The surface this binder covers combines a helix bearing leucines and an aspartate, neighboring loops, and strands that present methionines, a tryptophan and a glutamate. It belongs to a DUF952 domain-containing protein from Streptomyces.

Target sequence: MLFHVVPLDDWLHAPDRPYAPRALAEEGFIPCTADEELALAVADAHFRDAVGPVMALMIDERRLDARVCWEPAPRIHGRVNRSAVAGMLEVRRDADGRAVEFALWS

The starting minibinder, 73 residues long: NKNIFSIFQRIKKAIERLARRKRRRGGDDDDDDDYYILKFLLIALRVLRRYSADEETRKPIKKLLKALAEVLQ

Folding the sequences together gives this model.
Amino acid sequence: MLFHVVPLDDWLHAPDRPYAPRALAEEGFIPCTADEELALAVADAHFRDAVGPVMALMIDERRLDARVCWEPAPRIHGRVNRSAVAGMLEVRRDADGRAVEFALWS
Amino acid sequence: NKNIFSIFQRIKKAIERLARRKRRRGGDDDDDDDYYILKFLLIALRVLRRYSADEETRKPIKKLLKALAEVLQ
Repeated sequence: MLFHVVPLDDWLHAPDRPYAPRALAEEGFIPCTADEELALAVADAHFRDAVGPVMALMIDERRLDARVCWEPAPRIHGRVNRSAVAGMLEVRRDADGRAVEFALWS
Repeated sequence: NKNIFSIFQRIKKAIERLARRKRRRGGDDDDDDDYYILKFLLIALRVLRRYSADEETRKPIKKLLKALAEVLQ
């Protein structure tokens, strides 16, 4: 299971096409984490100023069309087909934008 | 939050686009991609409802959520 933190608005940009974040165009890959706790830390470190809901996508590598490289950290080397997403966690943030917990939405 | 309406309109537009695609194809069914997209739009509407600050914002979200849930049954 791969975890990817994304604002809901960005996830829903062109939702009838594979997901292609800006990082894919700029870096050549989509950064992920291998566990839920690291994903919460990523949300806390990098998404404090995000406007609107922030989600952690639960991506099933077995359903994913794109190649995954696991070392040094999991990275997706292509677009994410929407059917690869097995679930979504909402990042609950406090008034300061700190990521404090996940809520499950499946 | 102030972007809630913008996200709602994006979801609504996506559902409308999927409905037009279904009519054009004349198909009754089971486009697997459309099913997954509609499922995540349902989840997105549930999250947006929680983020809505007042009932005037929540009312159109609840209406669309009900309609989408019926279609997915």

Binder helix 1 lies along target D9, L12 and D16, while helix 2 stretches from target R63 and S83 past M88 to W105 and E90. All structures here are computed, so every effect on binding is a prediction rather than a measurement. Each variant is made from, and compared with, the working design, meaning the best so far.

Under R17Y, predicted affinity for the target holds about steady. The helix 1 arginine forms a salt bridge with target D16, and tyrosine rests against the same residue. The charge pair appears dispensable, but with nothing gained, R17 stays.

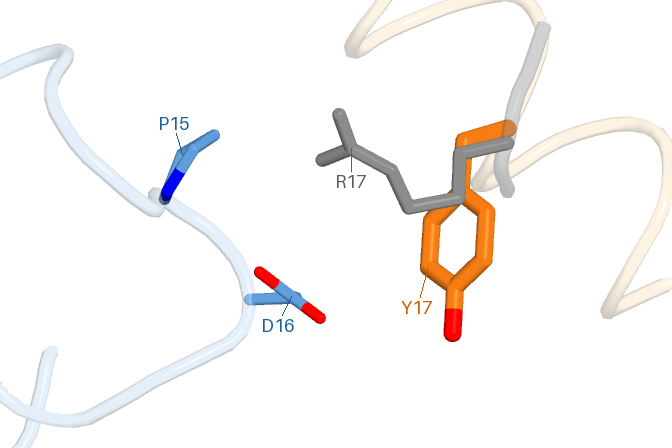
R17Y beside target P15 and D16, with the old side chain gray, the new one orange and target residues blue. These views use one predicted model apiece and draw its polar contacts as dashes; the text counts only contacts that most of the models share.

The binder bearing V47Y is predicted to fall far short of the working design. On helix 2, valine nestles against target P53, M55 and W105, whereas the tyrosine version cannot be placed reliably. The ring is probably too large for this hydrophobic site, and V47 remains.

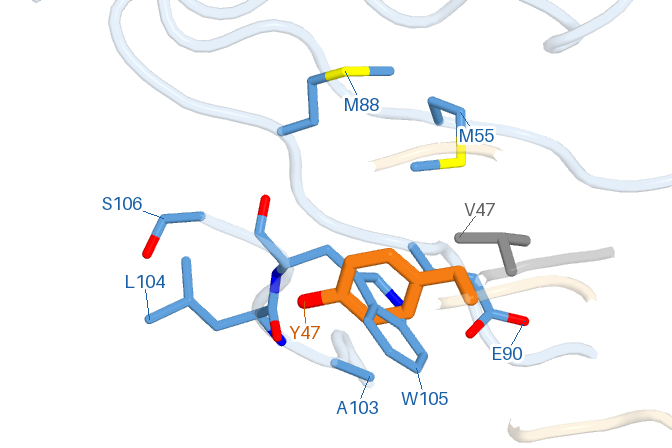
V47Y laid onto the earlier design's pose, near target M55, M88, E90 and W105.

The R21L variant shows essentially unchanged binding in the model. This helix 1 arginine only grazes target D16, and leucine finds no lasting partner. The position seems peripheral, and the edit is dropped.

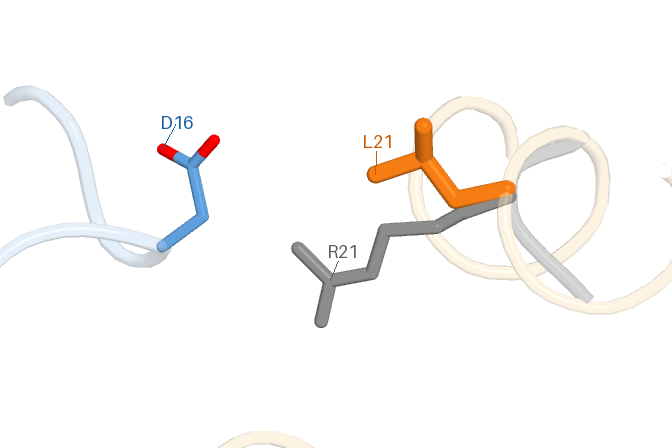
R21L with target D16.

Should Y36F be made, recognition of the target is expected to continue much as before. Either ring on helix 2 lies against target R63 and S83, suggesting that the hydroxyl adds little. The working design keeps Y36.

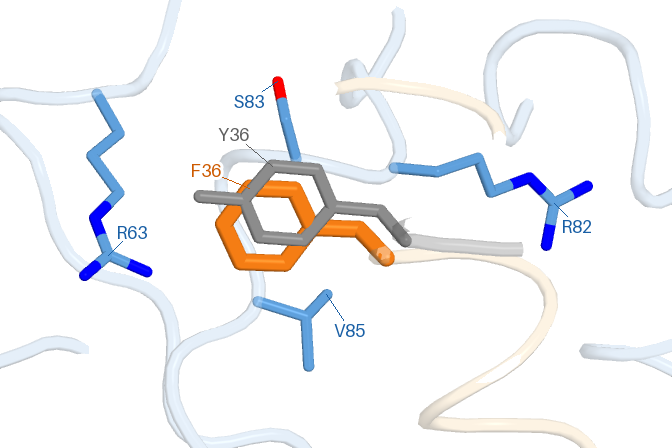
Y36F with target R63, R82, S83 and V85.

Under R50H, predicted affinity goes up sharply. The helix 2 arginine pairs with target E90 but also sits near the positive charge of target R92. Histidine instead leans on target W105, so relief from repulsion and the new ring contact may both help.

The binder also shifts. Its I7 reaches target L12, and its R10 leaves target D9 and L12 for P15, so the gain may extend beyond position 50. R50H joins the working design.

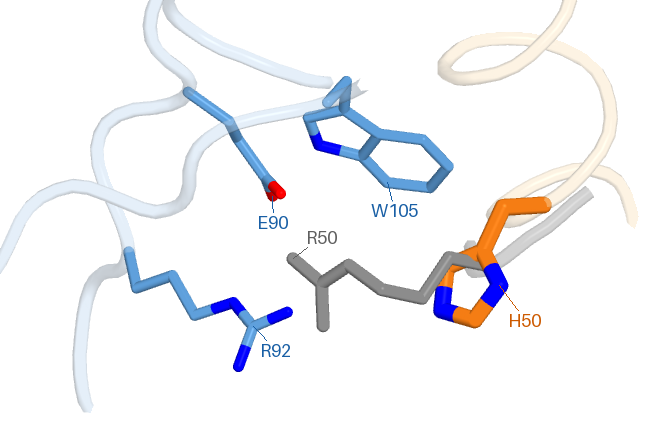
R50H with target E90, R92 and W105.

The binder bearing Y36D underperforms the working design by a wide predicted margin. Tyrosine lies against target R63, while aspartate touches target S83 and forms no salt bridge with the arginine. An opposite charge seems a poor substitute for a broad ring here, so Y36 stays.

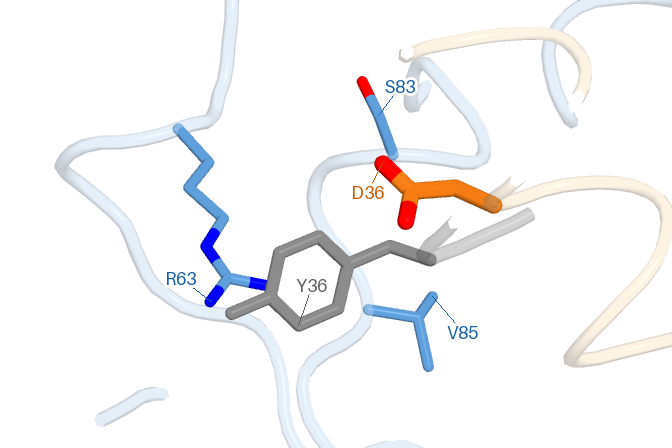
Y36D with target R63, S83 and V85.

The R10K variant shows reduced binding in the model. On helix 1, arginine hydrogen-bonds to the backbone of target H13 and touches target P15. Lysine pairs with target D9 instead, and the binder moves, parting its I7 from target L12. Arginine is retained, its branched tip apparently offering something beyond charge.

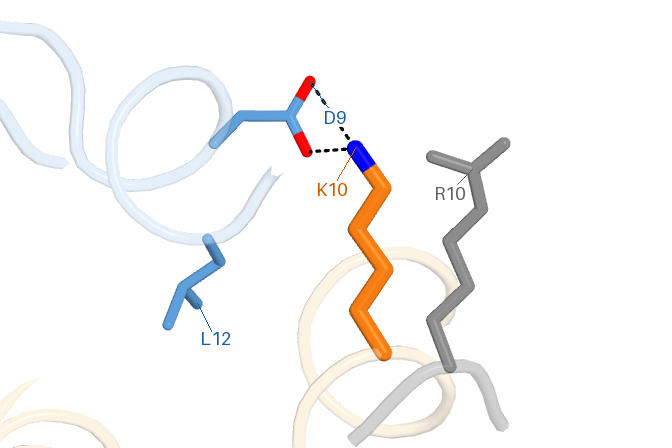
R10K near target D9 and L12, with the old binder laid onto the new pose.

Should R46I be made, recognition is expected to deteriorate severely. This helix 2 arginine hydrogen-bonds to the backbone of target S106. An isoleucine side chain cannot do so, which may explain why the variant has no dependable binding arrangement. R46 stays.

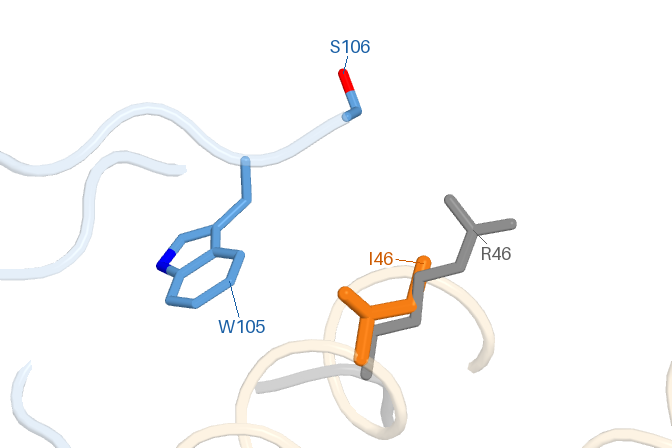
R46I with target W105 and S106.

Under L48A, predicted affinity drops steeply. Leucine reaches from helix 2 to target L8, but alanine keeps no consistent contact, and the binder settles differently. New contacts along helix 1 do not seem to replace that hydrophobic support, so L48 is kept.

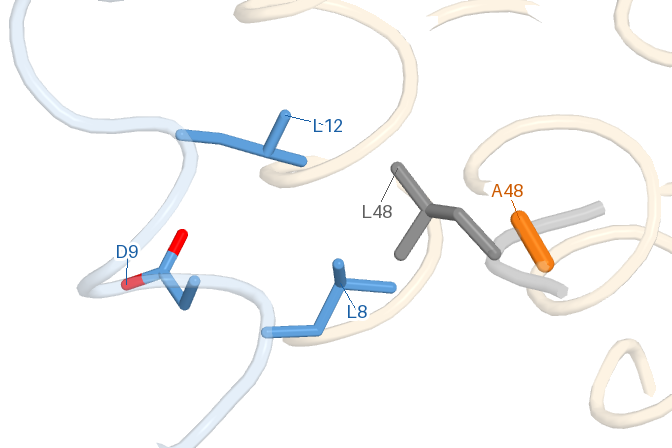
L48A with target L8, D9 and L12.

The binder bearing I11W is predicted to do far worse than the working design. The helix 1 isoleucine touches target P15. Tryptophan keeps that contact and adds both packing and a backbone hydrogen bond with target L12. These contacts do not explain the loss, and the edit is discarded.

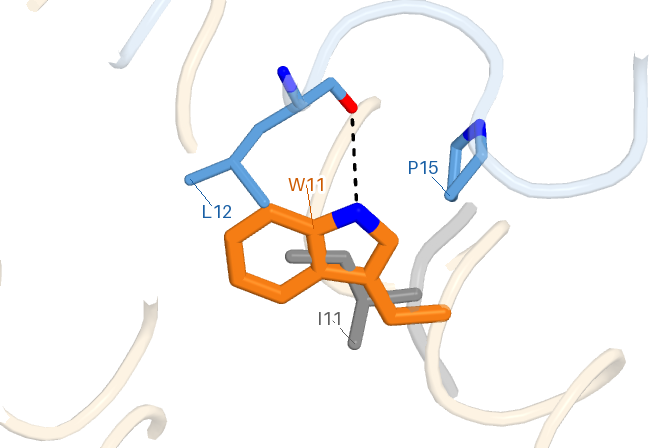
I11W with target L12 and P15.

The I7M variant shows improved binding in the model. Where isoleucine on helix 1 meets target L12, the longer, more flexible methionine spans target D9 and L12. Binder R10 also regains its salt bridge with target D9 and hydrogen-bonds to the target backbone at D9 and L12, which may contribute. I7M is carried forward alongside R50H.

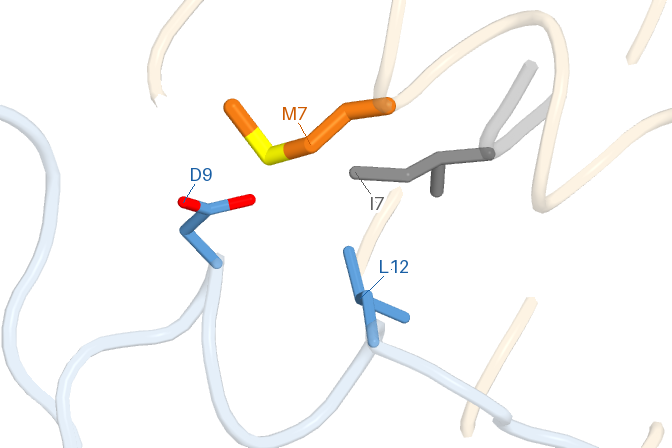
I7M with target D9 and L12.

Should I11L be made, recognition is expected to weaken greatly. Isoleucine now sits against target L12, which leucine merely brushes, and binder L41 and A44 lose touch with target P15 and L8, respectively. Moving the side chain's branch point may disturb how both helices sit. I11 remains.

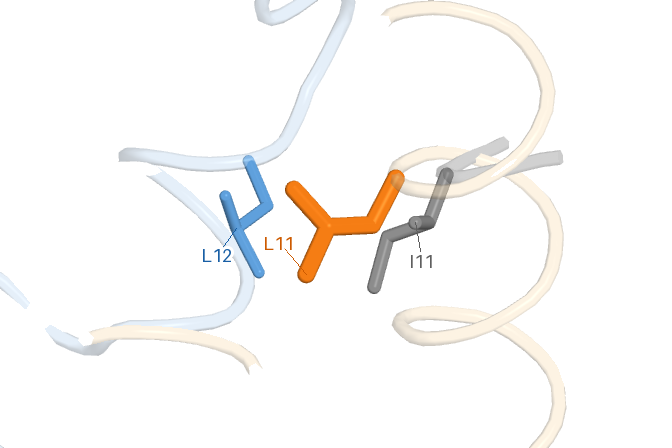
I11L with target L12.

Under F40Q, predicted affinity stays roughly level. The helix 2 phenylalanine covers target V85 and M88. Glutamine gives up the latter but hydrogen-bonds to the target backbone at R82 and V85, plausibly an even trade of polar contacts for nonpolar ones. F40 stays.

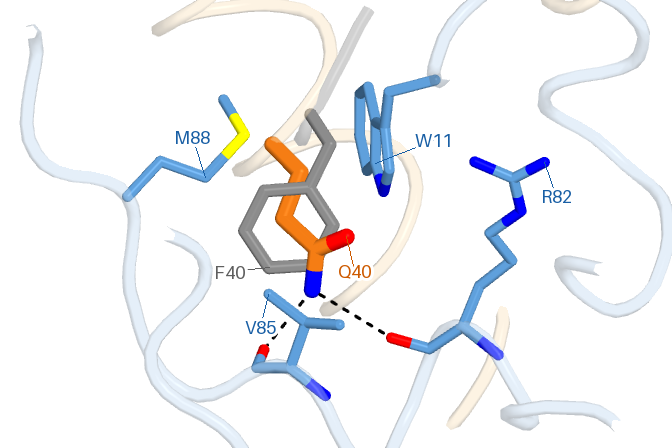
F40Q with target W11, R82, V85 and M88.

The binder bearing A44R is predicted to trail the working design badly. Alanine on helix 2 tucks against target L8 and L12, and with arginine no convincing complex emerges. There is probably no room for a long, charged side chain beside these leucines, so A44 is kept.

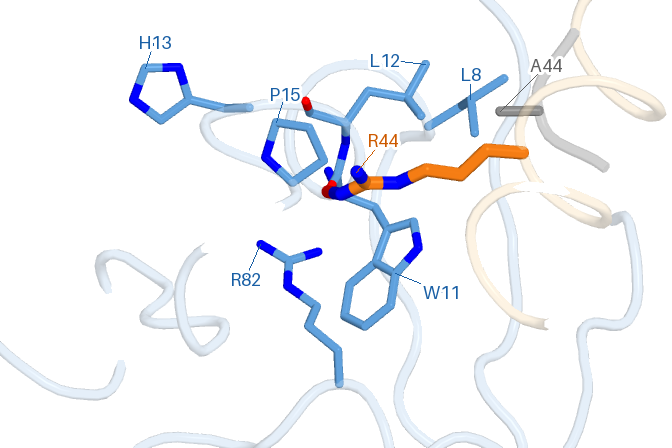
A44R with target L8, W11, L12, H13, P15 and R82.

The Y36A variant shows weaker predicted binding and is set aside. Alanine preserves tyrosine's contact with target S83 but loses target R63. Together with the phenylalanine and aspartate results, this suggests that a ring against that arginine is what matters.

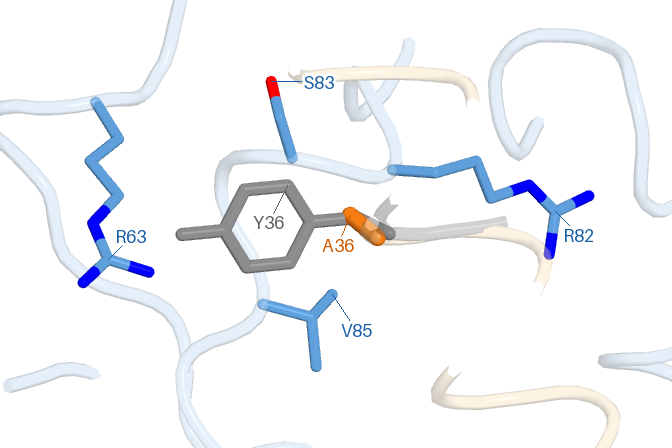
Y36A with target R63, R82, S83 and V85.

Should R46V be made, recognition is expected to deteriorate sharply. Like arginine, valine touches target W105, but the backbone hydrogen bond to target S106 disappears, as does the bond from binder Y51 to target E90. As with isoleucine, a short nonpolar side chain seems unable to stand in for R46, which stays.

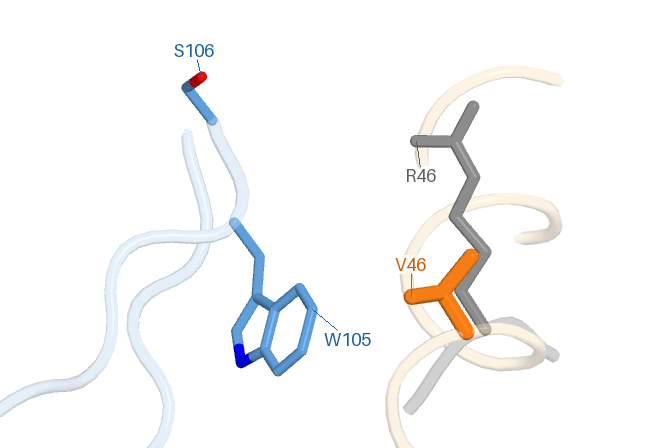
R46V with target W105 and S106.

Under F40L, predicted affinity hardly moves. Leucine keeps phenylalanine's contacts with target V85 and M88 and adds target G87. An aromatic ring appears optional here, and the working design is unchanged.

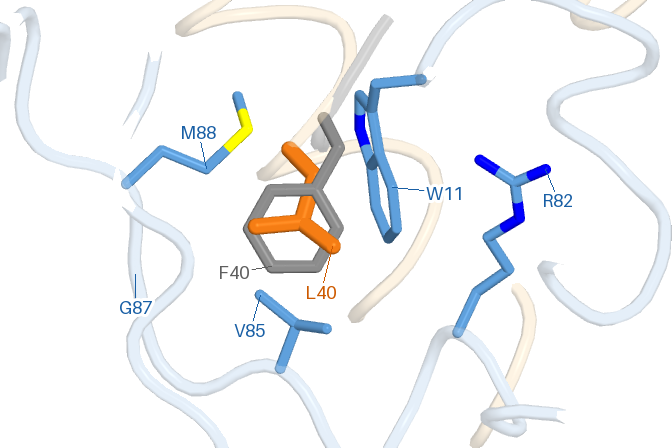
F40L with target W11, R82, V85, G87 and M88.

The best design overall is I7M+R50H, which has a confidently modeled interface and is predicted to bind far better than the start.

Final sequence: NKNIFSMFQRIKKAIERLARRKRRRGGDDDDDDDYYILKFLLIALRVLRHYSADEETRKPIKKLLKALAEVLQ

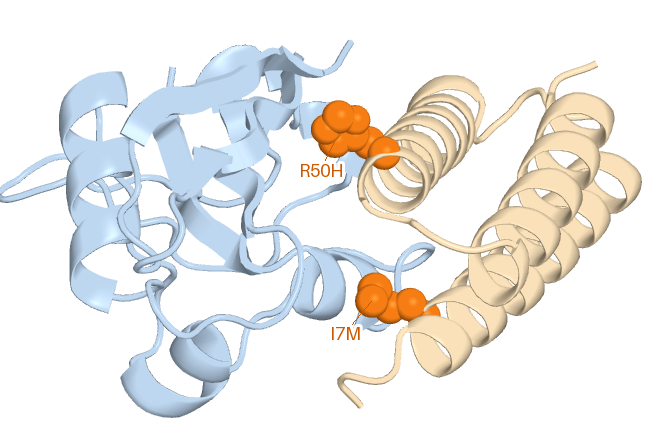
The whole final complex, with the target pale blue, the binder pale orange and the I7M+R50H side chains as orange spheres.

For this target, the predictions favor a closely fitted hydrophobic center on binder helix 2. That means a small A44 against target L8 and L12, a compact V47 against target P53, M55 and W105, and an L48 long enough to reach target L8. Around that center, they favor an aromatic ring at binder position 36 for target R63, arginine at 46 for the backbone of target S106, and histidine at 50 for target W105. On helix 1, the preferred set is M7, R10 and I11, gathered around target D9 and L12.

Binder positions 17, 21 and 40 tolerate the substitutions tried. The predictions argue against bulky replacements at binder positions 11, 44 and 47, shorter side chains at 46 and 48, losing the ring at 36, and arginine at 50 beside target R92. Even the conservative edits R10K and I11L carry a predicted cost, so matching charge or hydrophobicity is unlikely to be enough without matching shape.